Engineer: The target is a sensor histidine kinase from Flavobacteriaceae, possibly just one domain of it. Its sequence is: MSELQLKALRFQMNPHFVFNSLSAIQYYIGENNFEASETYLVKFSKLIRQFFELSKENEISLATEISVLNNYLEIEKLRFKEKLNFTINIDEKLDKESITIPTMLLQPILENAVNHGGVFNKMDNGLITLNFVNISPLAFKVEIIDDGVGFVNTKKGHTRKLNLQMF

The starting binder is an antibody Fv, numbered sequentially along each chain: VH: EVQLVQSGAEVKKPGSSVKVSCKASGGLFVLFTINWVRQAPGQGLEWMGGIVPVLDAANYAQKFQGRVTITADESTSTAYMELSSLRSEDTAVYFCARSFFLLDQGMDIWGQGTMVTVSS VL: QSVLTQPPSASGTPGLRVTISCSGSSSNIGANYVNWYQHLPGTAPKLLIHSNNQRASGVPDRFSGSKSGTSASLAISGLQSEDEADYYCAAWDDSLDGWVFGGGTKLTVL

Structure prediction before any mutation:
Amino acid sequence: MSELQLKALRFQMNPHFVFNSLSAIQYYIGENNFEASETYLVKFSKLIRQFFELSKENEISLATEISVLNNYLEIEKLRFKEKLNFTINIDEKLDKESITIPTMLLQPILENAVNHGGVFNKMDNGLITLNFVNISPLAFKVEIIDDGVGFVNTKKGHTRKLNLQMF
Amino acid sequence: EVQLVQSGAEVKKPGSSVKVSCKASGGLFVLFTINWVRQAPGQGLEWMGGIVPVLDAANYAQKFQGRVTITADESTSTAYMELSSLRSEDTAVYFCARSFFLLDQGMDIWGQGTMVTVSS
Amino acid sequence: QSVLTQPPSASGTPGLRVTISCSGSSSNIGANYVNWYQHLPGTAPKLLIHSNNQRASGVPDRFSGSKSGTSASLAISGLQSEDEADYYCAAWDDSLDGWVFGGGTKLTVL
């Protein structure tokens, strides 16, 4: 195992997410909810393996990045005890298997959206929406929308947009 | 709550091998690094290597490269350290210790130690 | 010789403060977090401090750690007889690609 690859993994994984994931698994074990703890452990282990393998690549397919985003959101859905929900909408015109993007380009942005909406633990159900929209033969847009409820000063959720060139 | 329990003491002849086991309880075995650290009589602590079970990846101190093999069995939550071509200098207490490679924190849980005596 | 340098012994008076030094290099302490372990002979080592200055679970607040450049220090205030033990600093070494320890400091409480 390359120490460089291990260090890259540490850089790519948010330490708050890592700590919260461990705490959640321990919480379910302490409640004797072994089905939930095992499910969480399996999903978290899968995501760690994905991050490790992806740390070896400068670019990956859009399909692979979406798989990572989905697995991350499934884990956060478990941590928020189903108070967080999400949808991922992919324009059928996008050939996600052929499109490449820089490795882990979208992951930090999604993590920021989930962390910024940490209010989900203390409020009503929330929804995160990811839209992958074709703009042209050479470009697409990604939208990451959270509908945060009960934000300070009655603010509504945030939309984060990226316009990306197809490589 | 979380414990690492090691196999019992061993007496070995020079040139032979020893395999020490380290069984974890309390869950989360697959997520942590299992390290092996030894202490020879009158000496300090010496890291030998470790394994990250979730990645099926082992790393070894240069001094032991070629003589040590570290493995993990996820189904039994057990790590193993095998040291070959034993010499009298390998007489030591061998500890397993877990760390968490994603948070770069030290070894927070240690096994009780396994005495390995190598005598001619 | 150990990669990290510690004094081989130290002593302190009950109720007072003692410090234990640890000296390394740019490839270990200069680049990576410092951990401290307490080791009572016949037992397993116990993590006291991780991440330079963070106390491990269950460690009294009279134990503290610090790091400056390529050196680190463990401080024990309100010294008690039960603190008599061997103390080791440790860090990951980027050049050796592994954990390195100090030679240990035997603390005597007088």

What is the site like?

Analyst: It is mostly helical, with a hydrophobic surface that includes target Leu9, Val18, Leu22, Leu41, Phe44 and Ile48. The heavy chain covers this surface, while the light chain meets target Glu3 and Lys7. All structures and binding outcomes here are computed, not measured.

Engineer: The first candidate is heavy T33V, in CDR-H1, where Thr33 has no steady target contact. Does it compromise predicted recognition?

Analyst: Yes, severely, and no reliable complex emerges. The contacts don't explain this. Valine is similar in size but lacks the hydroxyl, which may help support the antibody's loops.

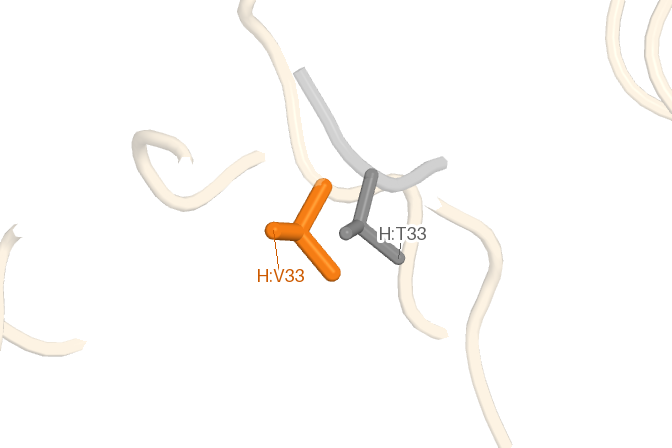
Heavy T33V has no target residue near enough to draw; close-ups show old side chains in gray, new ones in orange and target residues in blue. Each close-up shows one of several predicted models, with close polar atoms joined by dashes; the text goes by what most predictions agree on, which may be fewer bonds.

Engineer: Heavy Leu31, also in CDR-H1, rests against target Leu41 and Phe44. If I introduce L31G, does predicted binding go down?

Analyst: Yes, it drops sharply, and the antibody's placement becomes uncertain. Glycine probably leaves a hydrophobic gap and loosens the loop.

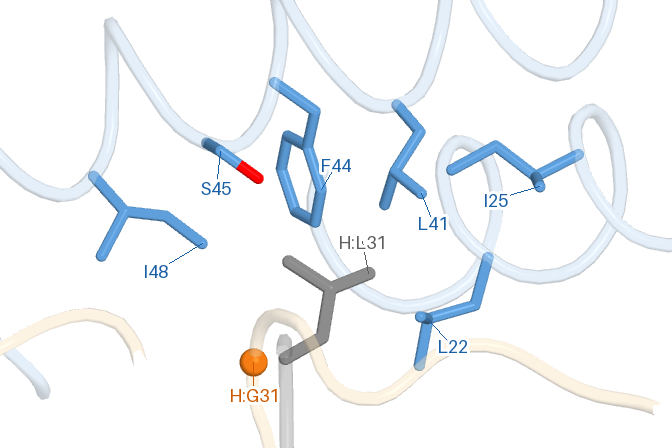
Heavy L31G is overlaid on the earlier pose, near target Leu41 and Phe44.

Engineer: Next is heavy L31T + light D94W. Besides Leu31, this replaces a CDR-L3 aspartate that forms a salt bridge with target Lys7. Does it improve modelled binding?

Analyst: No, it makes it far worse, with no dependable binding mode. Threonine is shorter and more polar than leucine, and tryptophan cannot form the salt bridge. Either or both could be responsible.

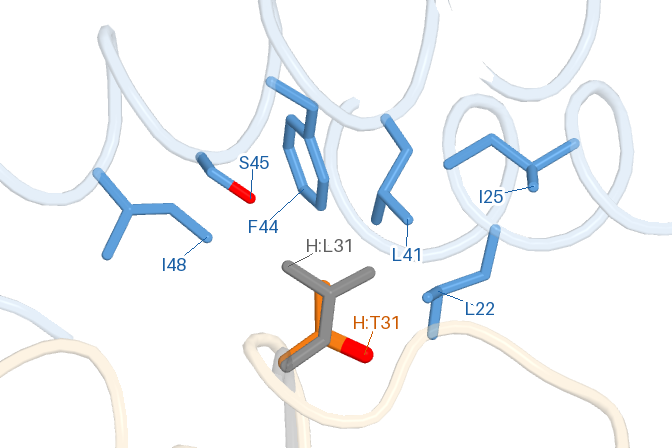
Heavy L31T is overlaid on the earlier pose, beside target Leu41, Phe44 and Ile48.

Engineer: Take heavy L31M alone, at that same contact with target Leu41 and Phe44. Does it compromise predicted recognition?

Analyst: Yes, badly, and again the complex is uncertain. Methionine is hydrophobic but unbranched and more flexible, so leucine's shape seems to matter too.

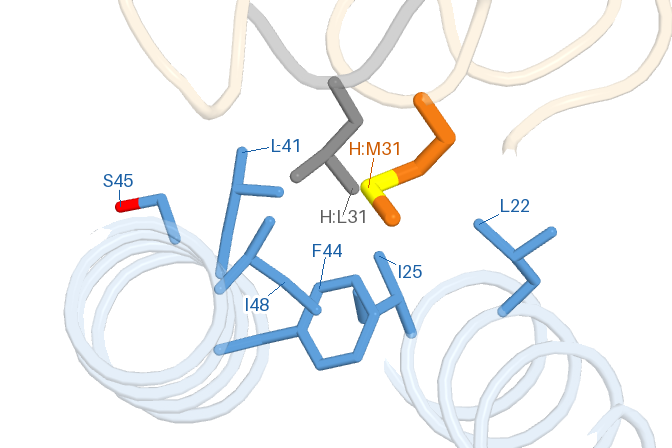
Heavy L31M is shown with target Leu22, Leu41 and Phe44.

Engineer: Heavy Phe101, in CDR-H3, touches target Leu6, Leu9 and Ile48 and makes a backbone hydrogen bond to Arg10. If I introduce heavy L31F + F101L, does predicted binding go down?

Analyst: Yes, it falls steeply, leaving no trustworthy placement. A ring might crowd position 31, while leucine might underfill position 101. Their effects can't be separated, but every candidate replacing Leu31 fares poorly.

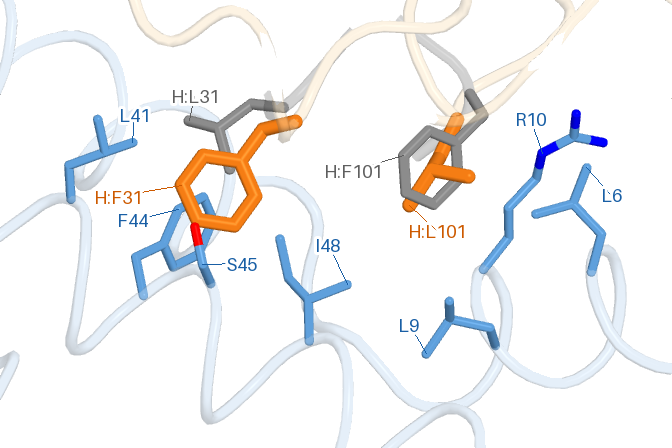
Heavy L31F + F101L is overlaid on the earlier pose, among target Leu6, Leu9, Leu41, Phe44 and Ile48.

Engineer: Heavy Ser99, in CDR-H3, makes no consistent contact with the target. Does S99E improve modelled binding?

Analyst: Yes, and this candidate becomes the running best. Glu99 makes no steady contact either, but heavy Val54 now reaches target Ile48. The benefit may be indirect, through loop positioning, though the contacts don't establish that.

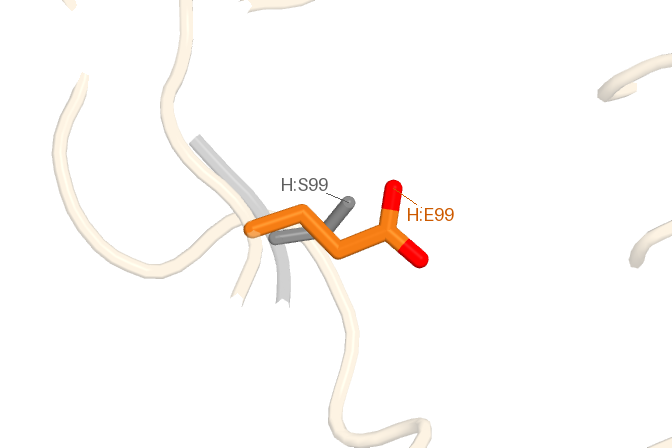
Heavy S99E is shown with no target residue close enough to draw.

Engineer: In that design, heavy Phe32 of CDR-H1 leans on target Leu22. Does F32Y compromise predicted recognition?

Analyst: No, recognition is essentially unaffected, so the running best keeps Phe32. Tyrosine only grazes target Leu22 and Gln26. Retaining the ring is probably enough, and the hydroxyl adds no evident benefit.

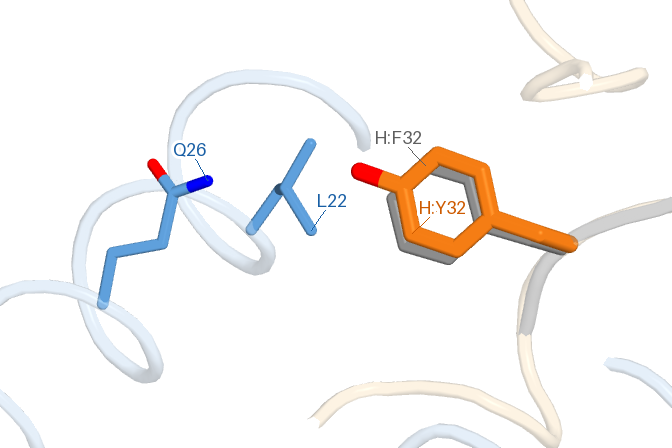
Heavy F32Y is shown beside target Leu22 and Gln26.

Engineer: Light Asp97, in CDR-L3, now only brushes target Glu3, while light Leu96, light Gly98 and heavy Glu99 have no steady contacts. If I introduce heavy E99G + light L96S + D97N + G98A, does predicted binding go down?

Analyst: Yes, it drops a long way, and no convincing complex forms. Lost contacts hardly explain that. Removing the helpful Glu99 or reshaping CDR-L3 could contribute, but no substitution is isolated.

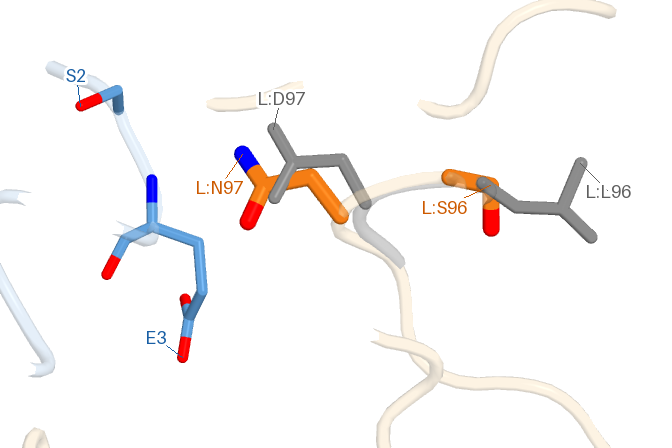
Light L96S + D97N is overlaid on the earlier pose, near target Ser2 and Glu3.

Engineer: Heavy Leu103, in CDR-H3, nestles against target Pro15, Val18 and Phe19. Does L103R improve modelled binding?

Analyst: No, it makes it much worse, and the binding mode is unresolved. That nonpolar patch probably cannot accommodate arginine's length and charge.

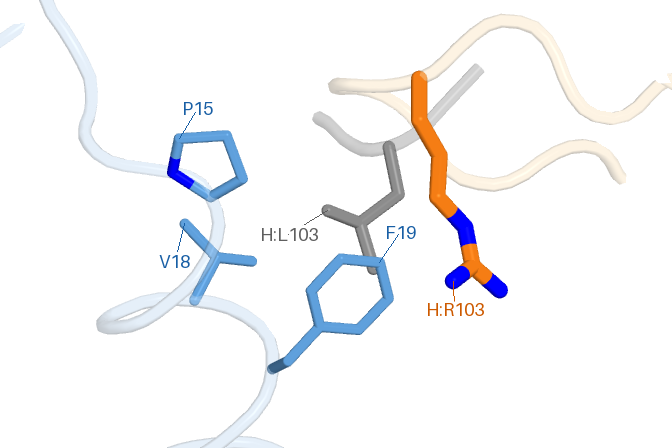
Heavy L103R is shown with target Pro15, Val18 and Phe19.

Engineer: Its neighbour, heavy Leu102, sits among target Leu9, Met13, Val18 and Ile48. Does L102D compromise predicted recognition?

Analyst: Yes, greatly, with no reliable placement. Aspartate would give up hydrophobic packing and bury a charge, which is likely costly.

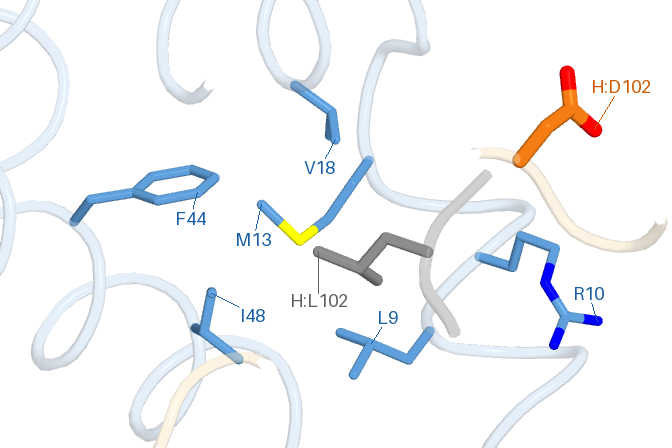
Heavy L102D is overlaid on the earlier pose, among target Leu9, Met13, Val18 and Ile48.

Engineer: Back to light Asp97 and its glancing contact with target Glu3. If I introduce D97E, does predicted binding go down?

Analyst: No, it holds about steady, and Asp97 stays. Glutamate also just skims Glu3. The charge is unchanged, and this peripheral position seems to have room for the extra length.

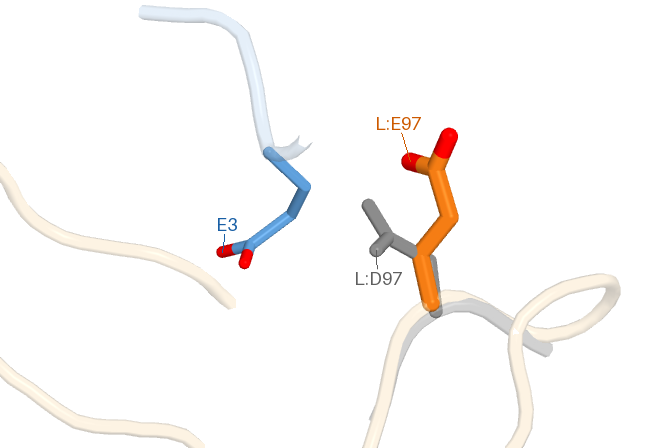
Light D97E is shown beside target Glu3.

Engineer: Consider heavy L102I, where leucine meets target Leu9, Met13, Val18 and Ile48. Does it improve modelled binding?

Analyst: No, it makes it worse, though less so than aspartate. Isoleucine keeps Met13, Val18 and Ile48 but loses Leu9. Branching nearer the backbone probably fills the pocket less well, so Leu102 stays.

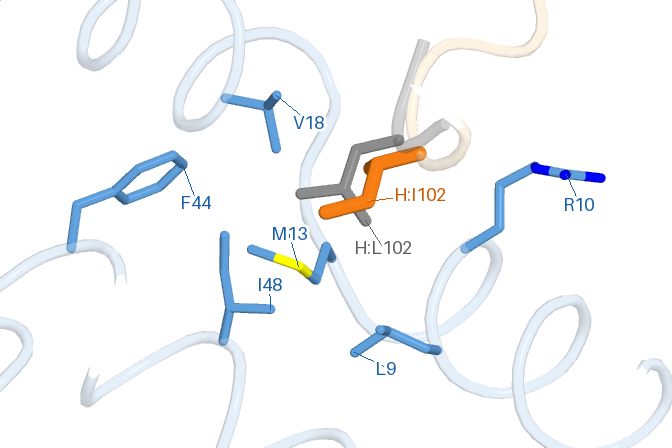
Heavy L102I is shown with target Leu9, Met13, Val18 and Ile48.

Engineer: Heavy Ala57, in CDR-H2, touches target Met1, and light Gly98 has no steady contact. Does heavy A57G + light G98A compromise predicted recognition?

Analyst: No, recognition improves, and both substitutions enter the running best. Gly57 scarcely reaches Met1 and Ala98 has no steady contact, but heavy Leu55 now lies against target Arg49. Glycine may let CDR-H2 settle differently, though neither substitution can be credited alone. Evidently light Ala98, also part of the earlier poor combination, is tolerated here.

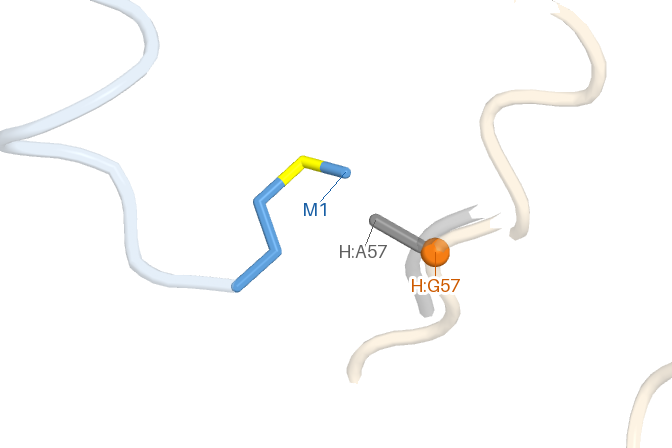
Heavy A57G is shown beside target Met1.

Engineer: Heavy Gly26 and Gly27, in CDR-H1, graze target Ile29. Heavy Asp104, in CDR-H3, contacts target Arg10, and light Trp92, in CDR-L3, contacts target Glu3. If I introduce heavy G26N + G27R + D104G + light W92G, does predicted binding go down?

Analyst: No, it goes up, making this the running best. Arg27 forms a salt bridge with target Glu38 and lies against Leu41. Asn26 still grazes Ile29, Gly104 only brushes Arg10, and light Gly92 has no steady contact.

Elsewhere, heavy Val52 and Phe101 pick up target Leu6 and Leu9 respectively, and heavy Asn59 hydrogen bonds to Glu3. Heavy Val54 loses Ile48 and its backbone hydrogen bond to Arg49, and Phe101 loses its bond to Arg10. The salt bridge is a plausible contributor, as is room freed by the glycines, but their shares are unknown.

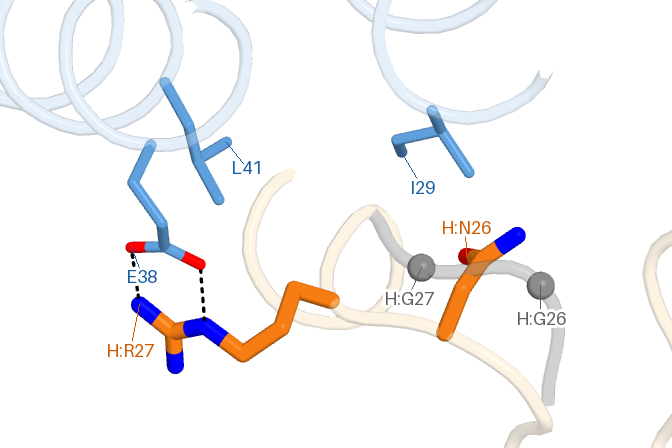
Heavy G26N + G27R is shown with target Ile29, Glu38 and Leu41.

Engineer: Which design is best overall?

Analyst: That last one, carrying heavy G26N + G27R + A57G + S99E + D104G and light W92G + G98A. It is predicted to bind far better than the start, with a confidently modelled interface. Its sequence is: VH: EVQLVQSGAEVKKPGSSVKVSCKASNRLFVLFTINWVRQAPGQGLEWMGGIVPVLDGANYAQKFQGRVTITADESTSTAYMELSSLRSEDTAVYFCAREFFLLGQGMDIWGQGTMVTVSS VL: QSVLTQPPSASGTPGLRVTISCSGSSSNIGANYVNWYQHLPGTAPKLLIHSNNQRASGVPDRFSGSKSGTSASLAISGLQSEDEADYYCAAGDDSLDAWVFGGGTKLTVL

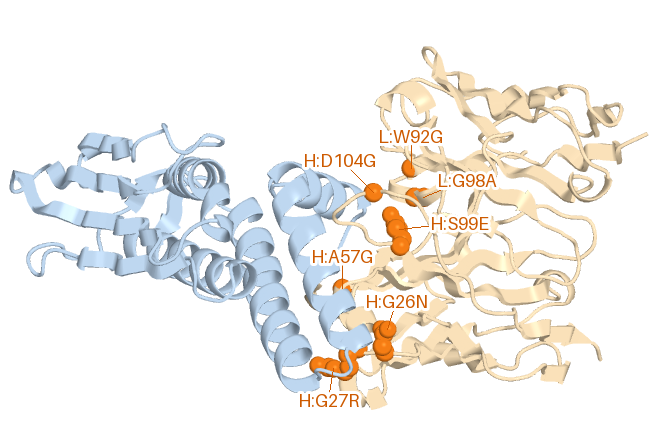
The final complex shows the target in pale blue, the binder in pale orange and side chains changed from the start as orange spheres.

Engineer: So what does this target want from a binder?

Analyst: The predictions favor a closely fitted hydrophobic core from the heavy chain. That means leucine at 31 against target Leu41 and Phe44, leucine at 102 among Leu9, Met13, Val18 and Ile48, and leucine at 103 against Pro15, Val18 and Phe19. Heavy Leu28, Phe100 and Phe101 extend this packing, though none is varied alone, and heavy position 32 accepts phenylalanine or tyrosine.

Around the core, the favored design pairs heavy Arg27 with target Glu38, light Asp94 with target Lys7, and heavy Asn59 with target Glu3. Heavy Thr33 and Glu99 are preferred despite little direct contact, even though Glu99 ends up near the like charge of target Glu3.

The predictions argue against charges at heavy 102 or 103 and against shrinking heavy Leu31. They also warn against assuming that similar side chains are interchangeable, since heavy T33V, L31M and L102I all lose ground.